# Side-chain requirements of a nanobody against a bacterial DUF3791 domain-containing protein

The target is a bacterial DUF3791 domain-containing protein, or possibly one domain of it, with the sequence: MIHCAEKEMDFCIFLIHKLAESWGKSTPEAYKIISDSNILDEYIIPCFDTLHTLGAEYLVEDVTEFVREKGVAL

The starting binder is a nanobody (VHH) of 118 residues: EVQLVESGGGLVQPGGSLTLSCAASGFTIKRSFTAWYRQAPGKKRELVAGVLPFGTIFYMDSVKGRFTISRDNAKNSVYLQMNSLRAEDTAVYYCAAAKLGRGPPDYWGQGTLVTVSS

Modelled complex:
Amino acid sequence: MIHCAEKEMDFCIFLIHKLAESWGKSTPEAYKIISDSNILDEYIIPCFDTLHTLGAEYLVEDVTEFVREKGVAL
Amino acid sequence: EVQLVESGGGLVQPGGSLTLSCAASGFTIKRSFTAWYRQAPGKKRELVAGVLPFGTIFYMDSVKGRFTISRDNAKNSVYLQMNSLRAEDTAVYYCAAAKLGRGPPDYWGQGTLVTVSS
């Protein structure tokens, strides 16, 4: 589990809700997919400063592509 | 050593087209944030278009529909196709990149000048 600042946690929560909306899944389901994919540790947290200034729709699209590359059905 | 080298700038008439190229060496652009920025005389450097690490492309409103960014992972290069050029597009264009990490782009090219004039 990677330790992160409060602002990073708030951004991750916001993004998980947006992903759930986009995927047509519940928030717990989206969180499980994100957790199983290691995307928080590999992409979102390390790139937080760059990512949080972009529009949510771009981030949802890029994260969705990452999850699909991992072989996860959505 | 990381390098970004821009090319393709020049003088063009309004309504014309140019293709800018950015060749990267010393790192792999796949899974990197890469972007084009520009700086007009007396203005601050501004973002133009970019490619997110997993391939999502975005454009600033001022260039959307006229500019197309692309990434060729095999050639480790990023391109900016500029169409319907206007006088306000005159600027030095910079290629920039950030590896997966925190902060603004870590790497910048030296820039290539684009001049749009009648």

The site is largely helical, and it mixes acidic residues (Glu61, Asp62, Glu69) with aromatic and aliphatic ones (Tyr43, Leu54, Tyr58, Phe66). Of the binder's three complementarity-determining regions (CDRs), CDR2 makes most of the starting interface, packing against these side chains and hydrogen bonding to target Asp62. CDR1 reaches target Thr50 and Glu69, while CDR3 meets target Tyr43 and Pro46. Numbering is sequential along each chain and follows no antibody scheme.

Each round applies mutations to the parent sequence, meaning the best design so far, and is compared with it. The structures and effects described here are all computational predictions, and none has been checked by experiment.

## CDR2 and the surface around target Asp62

Round 1 introduces p.Phe54Gly in CDR2. Binder Phe54 lies against target Tyr43, Asp62, Phe66 and Glu69, and its backbone hydrogen bonds to Asp62. Predicted affinity is lower, and the parent sequence is kept. The variant has no reliably modelled binding position, but glycine plausibly costs both side-chain packing and loop rigidity.

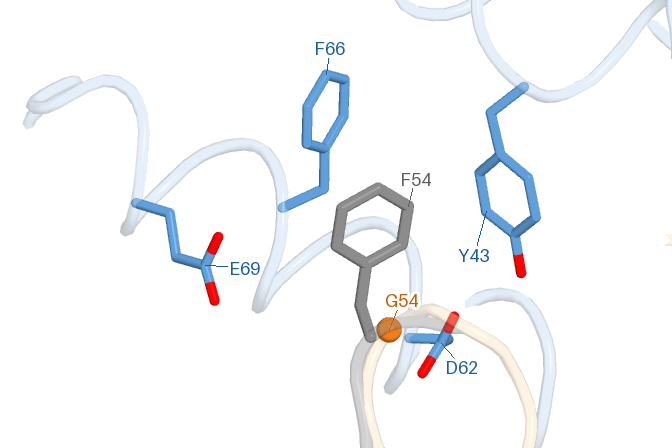
The p.Phe54Gly variant laid onto the parent pose, with the old side chain in gray, the new residue in orange and target Tyr43, Asp62, Phe66 and Glu69 in blue. In every panel, a dashed line is a polar contact in that particular model; some don't hold up in repeat predictions, and the text doesn't count them.

Round 2 tests p.Phe54Tyr + p.Arg102Lys, changing the same phenylalanine and a CDR3 arginine that rests on target Pro46 and shares a backbone hydrogen bond with it. Predicted affinity is about the same, so neither mutation is adopted. Binder Tyr54 keeps the earlier contacts and adds target Glu65. Binder Lys102 retains the backbone bond but trades packing on Pro46 for a salt bridge to target Glu8. These conservative changes may each be neutral, or they may offset one another.

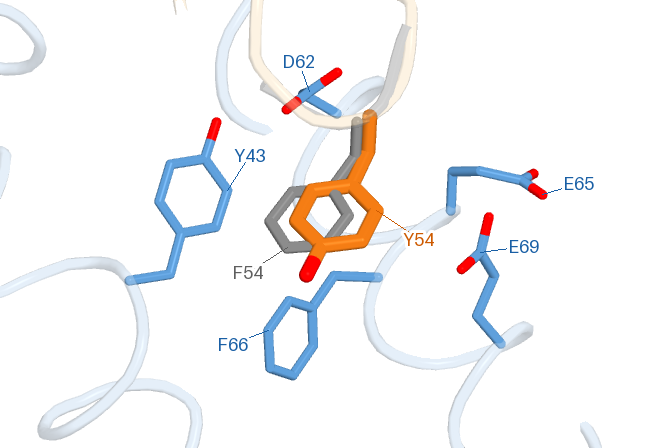
The p.Phe54Tyr mutation beside target Tyr43, Asp62, Glu65, Phe66 and Glu69.

In round 3, p.Phe54Met replaces the ring that touches target Tyr43 and Phe66 with a flexible chain. The modelled interaction is essentially unchanged, and the parent sequence stands. Binder Met54 loses target Tyr43 and gains Glu65, while keeping the other contacts. This suggests that hydrophobic bulk matters more here than aromaticity.

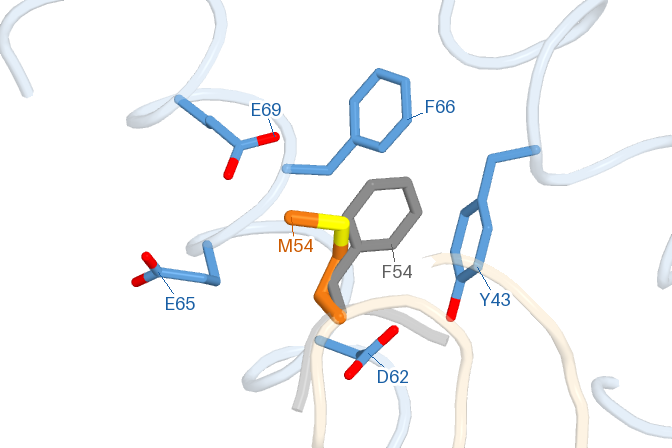
The p.Phe54Met mutation with target Tyr43, Asp62, Glu65, Phe66 and Glu69.

Round 4 makes p.Tyr59Phe, at a CDR2 residue that only grazes target Tyr58. The variant is expected to bind about as well as the parent sequence and is not retained. Binder Phe59 is just as peripheral, so the missing hydroxyl probably contributes little.

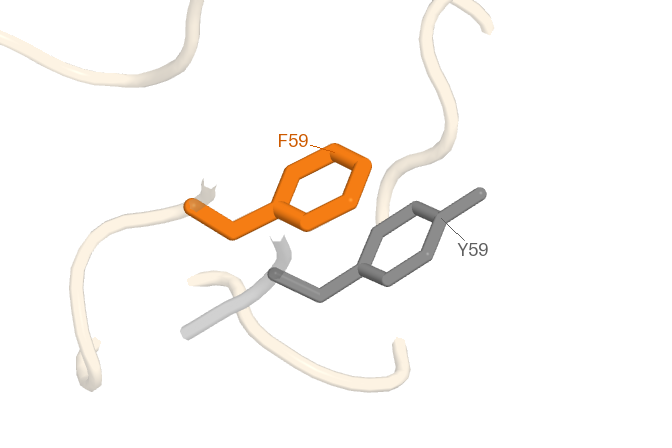
The p.Tyr59Phe mutation, with no target residue near enough to be drawn.

Round 5 enlarges two CDR2 residues through p.Leu52Tyr + p.Phe54Trp. Binder Leu52 sits against target Leu54, Tyr58 and Asp62, next to the patch covered by binder Phe54. The pair is predicted to impair binding and is discarded. No dependable arrangement of the complex emerges. The larger rings may crowd the surface around target Asp62, although neither can be blamed individually.

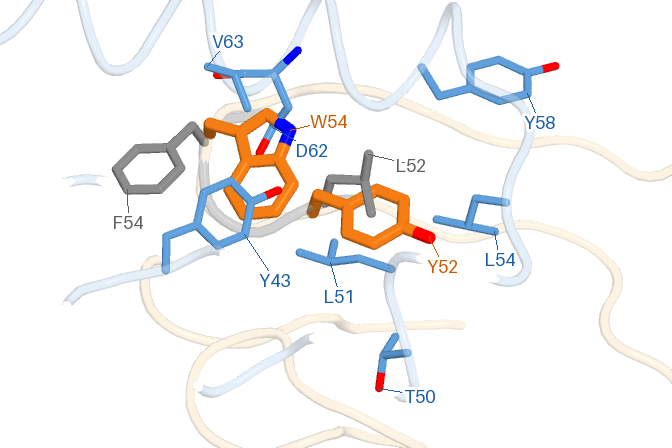
The p.Leu52Tyr + p.Phe54Trp variant laid onto the parent pose, with target Tyr43, Thr50, Leu51, Leu54, Tyr58, Asp62 and Val63.

Round 6 combines p.Arg31Leu + p.Phe58Asn. In CDR1, Arg31 forms a salt bridge with target Glu69, and in CDR2, Phe58 covers target Leu54 and Tyr58. This variant is expected to be a weaker binder and is set aside. Its placement on the target is uncertain. Leucine cannot pair with a carboxylate and asparagine offers little nonpolar surface, so either change could be responsible.

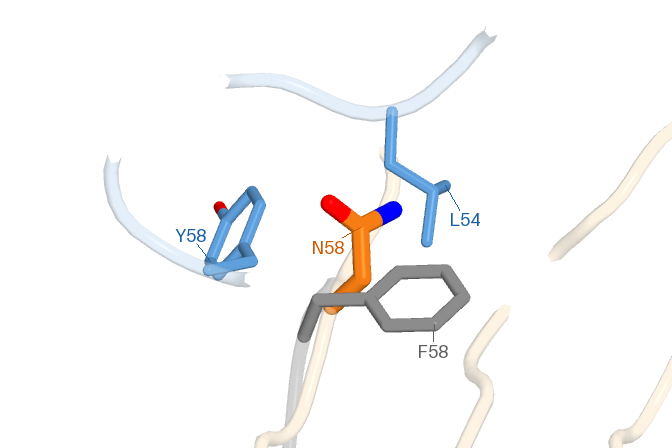
The p.Phe58Asn mutation, with the variant laid onto the parent pose beside target Leu54 and Tyr58.

Round 7 applies p.Pro53Gly + p.Tyr59Trp in CDR2, where binder Pro53 leans on target Tyr43 and binder Tyr59 lies at the margin. The modelled interaction gets weaker, leaving the starting design as the parent sequence. The new contacts cannot be assigned with confidence. Exchanging proline for glycine may loosen the loop, but an effect of the bulky tryptophan cannot be excluded.

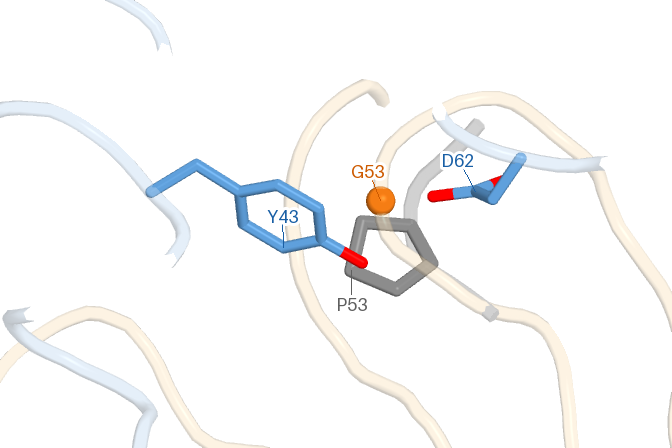
The p.Pro53Gly mutation near target Tyr43 and Asp62.

## The binder loops facing target Tyr43, Cys47 and Thr50

Round 8 introduces p.Phe33Val in CDR1, where the phenylalanine contacts target Thr50. Predicted affinity is much higher, and the variant becomes the parent sequence. Binder Val33 still meets Thr50 and also touches target Cys47. A likely reading is that the ring is too large for this spot, and that a smaller aliphatic group lets the binder settle against the target loop.

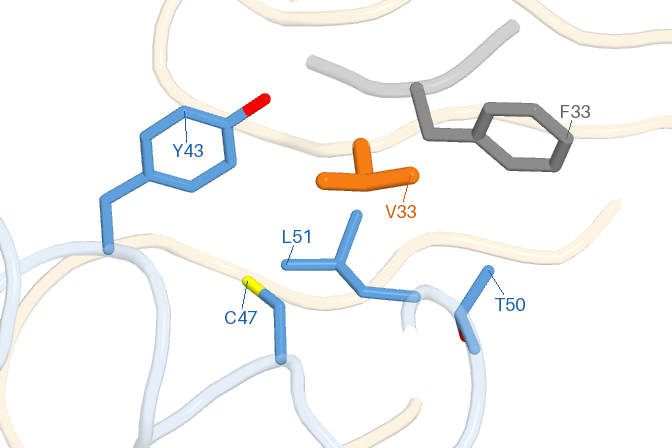
The p.Phe33Val mutation with target Tyr43, Cys47, Thr50 and Leu51.

Round 9 tests p.Phe54Ala. In the new parent sequence, binder Phe54 contacts target Tyr43, Asp62, Glu65 and Phe66. The mutation is expected to reduce affinity sharply and is rejected. As with glycine, no trustworthy bound structure is obtained. A methyl group is probably too small to fill the space that phenylalanine, tyrosine or methionine can occupy.

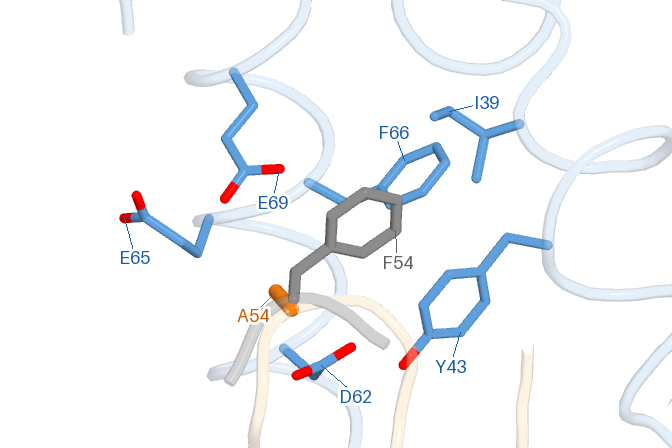
The p.Phe54Ala mutation with target Ile39, Tyr43, Asp62, Glu65, Phe66 and Glu69.

In round 10, p.Pro53Leu replaces the CDR2 proline that rests on target Tyr43. Predicted affinity is lower, so proline stays. Binder Leu53 still packs there and adds backbone hydrogen bonds to target Tyr43 and Asp62, while binder Phe54 shifts from target Glu65 to Ile39. However, binder Val33 loses target Cys47, and binder Gly101 loses a backbone hydrogen bond with target Glu42. The local gains may come at the cost of displacing the other two loops.

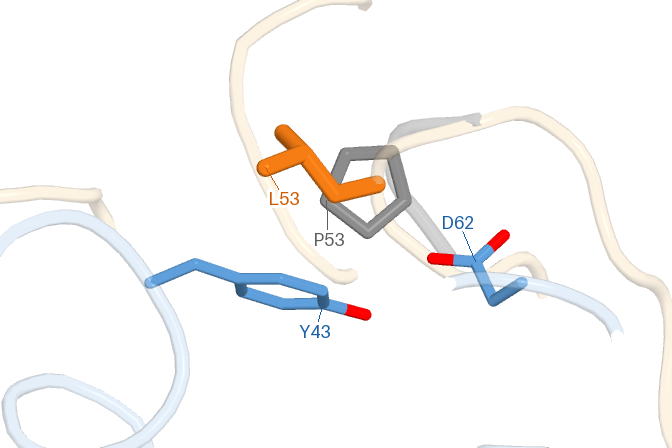
The p.Pro53Leu mutation beside target Tyr43 and Asp62.

Round 11 makes p.Val33Leu + p.Ala98Gln. Binder Val33 lies against target Cys47 and Thr50, which Ala98 in CDR3 scarcely reaches. The pair is predicted to improve binding, and both mutations enter the parent sequence. Binder Leu33 preserves the valine's contacts, while Gln98 packs against Cys47 and hydrogen bonds to the backbone of target Pro46. Glutamine's longer reach and its amide offer a plausible explanation, but the two contributions are not separated.

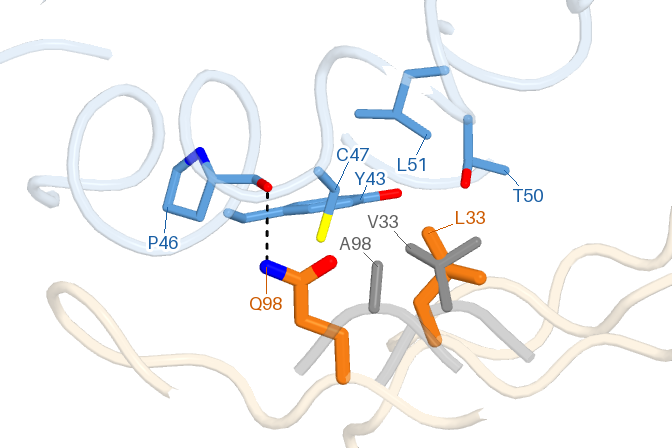
The p.Val33Leu + p.Ala98Gln mutations with target Tyr43, Pro46, Cys47, Thr50 and Leu51.

Round 12 applies p.Leu52Met + p.Gln98Thr, altering that glutamine and the CDR2 leucine that touches target Leu54, Tyr58 and Asp62. The variant is expected to be a weaker binder and is not carried forward. Binder Met52 keeps these contacts and adds target Leu59, whereas Thr98 stays on target Cys47 without bonding to Pro46. Threonine is probably too short to make that bond, though methionine may also fit less well than leucine.

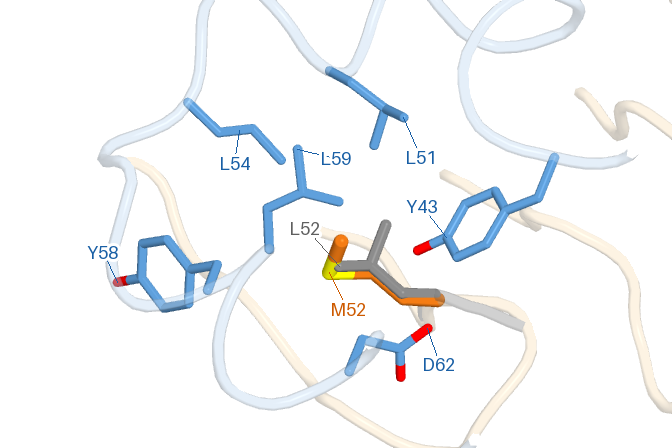
The p.Leu52Met mutation among target Tyr43, Leu51, Leu54, Tyr58, Leu59 and Asp62.

## CDR2 and CDR3 around target Glu42 and Tyr43

Round 13 tests p.Pro53Met, again at the binder proline that contacts target Tyr43. The modelled interaction gets stronger, and this variant becomes the parent sequence. Binder Met53 keeps the Tyr43 contact, and its backbone hydrogen bonds to target Asp62, plausibly through the amide hydrogen that proline lacks. Binder Phe54 moves from target Glu65 to Ile39, and binder Leu100 gains target Glu42.

The bond to Asp62 is unlikely to be the whole explanation, because leucine also forms it in round 10. Unbranched methionine may fit without disturbing the neighbouring loops, although the two rounds have different parent sequences.

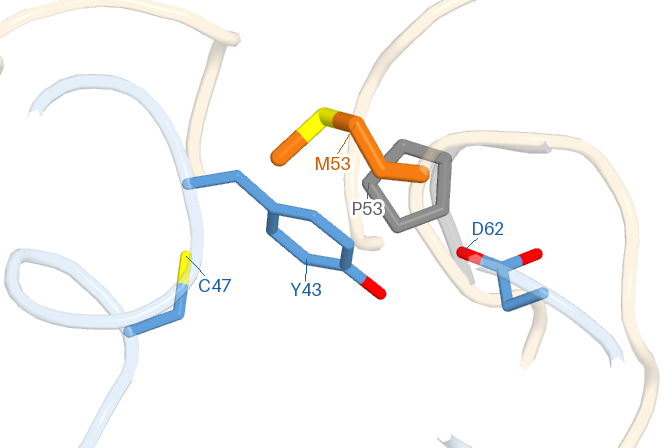
The p.Pro53Met mutation with target Tyr43, Cys47 and Asp62.

Round 14 combines p.Thr28Ser + p.Met53Pro. Thr28 in CDR1 has no persistent target contact, whereas binder Met53 engages target Tyr43 and Asp62. Together the mutations are expected to reduce affinity, and both are dropped. Binder Ser28 remains outside the interface, and Pro53 keeps Tyr43 but loses the bond to Asp62. The shifts at binder Phe54 and Leu100 are undone, and framework Tyr37 loses a hydrogen bond to target Thr50. Given round 13, the restored proline is the likelier cause.

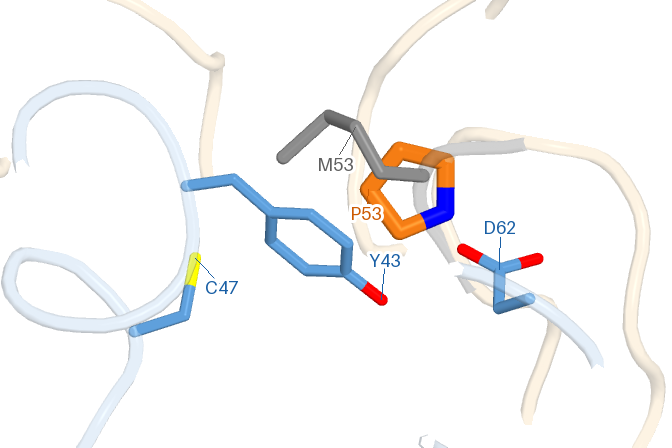
The p.Met53Pro mutation with target Tyr43, Cys47 and Asp62.

Round 15 introduces p.Pro104Ser at a CDR3 position that makes no lasting contact with the target. Predicted affinity hardly changes, and the parent sequence is retained. Binder Ser104 finds no steady partner either, which suggests that this position has little influence on the interface.

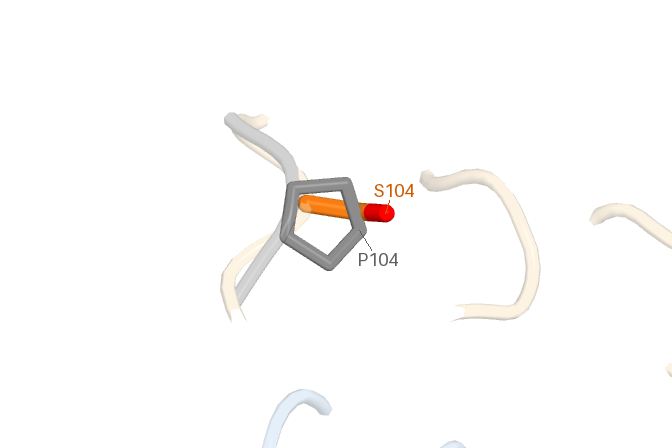
The p.Pro104Ser mutation, with no target residue close enough to be shown.

Round 16 makes p.Phe54Ala + p.Arg102Pro. Binder Phe54 now touches target Ile39, Tyr43, Asp62 and Phe66, while binder Arg102 lies along target Asp41 and Glu42 and forms a salt bridge with Asp41. The pair is predicted to impair binding and is not adopted.

Binder Ala54 keeps the backbone bond to Asp62 and touches target Asp62, Glu65 and Phe66, but loses Ile39 and Tyr43. Binder Pro102 holds no stable contact. Binder Met53 and Leu100 gain target Phe66, yet the salt bridge from binder Arg31 to target Glu69 and the backbone bond from binder Gly101 to target Glu42 disappear. Round 9 implicates the alanine, and proline may add to the loss by removing a charge and reshaping CDR3.

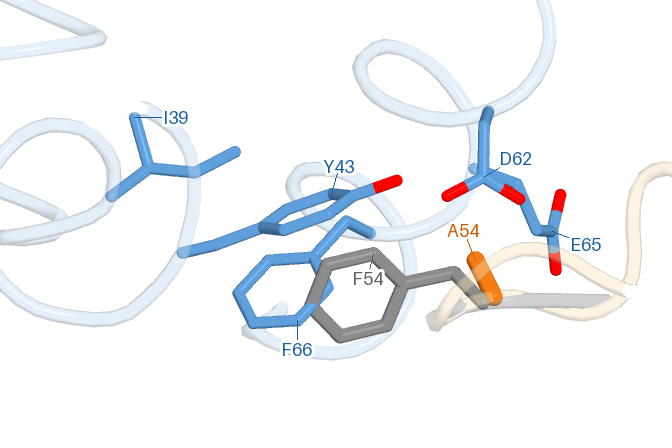
The p.Phe54Ala mutation with target Ile39, Tyr43, Asp62, Glu65 and Phe66.

## The interface as a whole

The best design arises in round 13 and is expected to be a far stronger binder than the starting nanobody. It carries p.Phe33Leu + p.Pro53Met + p.Ala98Gln, giving the sequence: EVQLVESGGGLVQPGGSLTLSCAASGFTIKRSLTAWYRQAPGKKRELVAGVLMFGTIFYMDSVKGRFTISRDNAKNSVYLQMNSLRAEDTAVYYCAAQKLGRGPPDYWGQGTLVTVSS

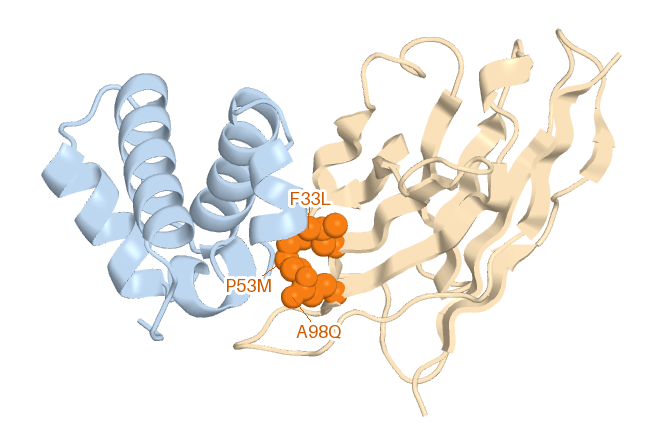
The final complex, with the target in pale blue, the binder in pale orange and the side chains that differ from the start as orange spheres.

The predictions favor a hydrophobic CDR2 arranged around target Asp62, which hydrogen bonds to the backbone of binder residues 53 to 56 and to the Thr56 side chain. Binder position 54 needs a large, mostly nonpolar group: phenylalanine serves, and methionine and tyrosine appear tolerated in the starting design. Methionine is the preferred residue among those tried at position 53. Binder Leu52 and Phe58 cover target Leu54 and Tyr58, although the evidence for keeping them comes only from paired mutations.

Beside this core, the predictions favor an aliphatic residue smaller than phenylalanine at binder position 33, facing target Cys47 and Thr50. The best combination tried is Leu33, which also reaches target Leu51 in the final design, with Gln98 bonded to the backbone of target Pro46. Binder Arg31 and Arg102 supply positive charge opposite target Glu69 and Asp41, respectively, though neither is tested alone.

The changes to avoid, on these predictions, are glycine or alanine at binder position 54, a return to phenylalanine at 33, and leucine or proline in place of methionine at 53. Paired mutations also argue, less firmly, against larger rings at both 52 and 54, glycine at 53, and a shorter side chain at 98.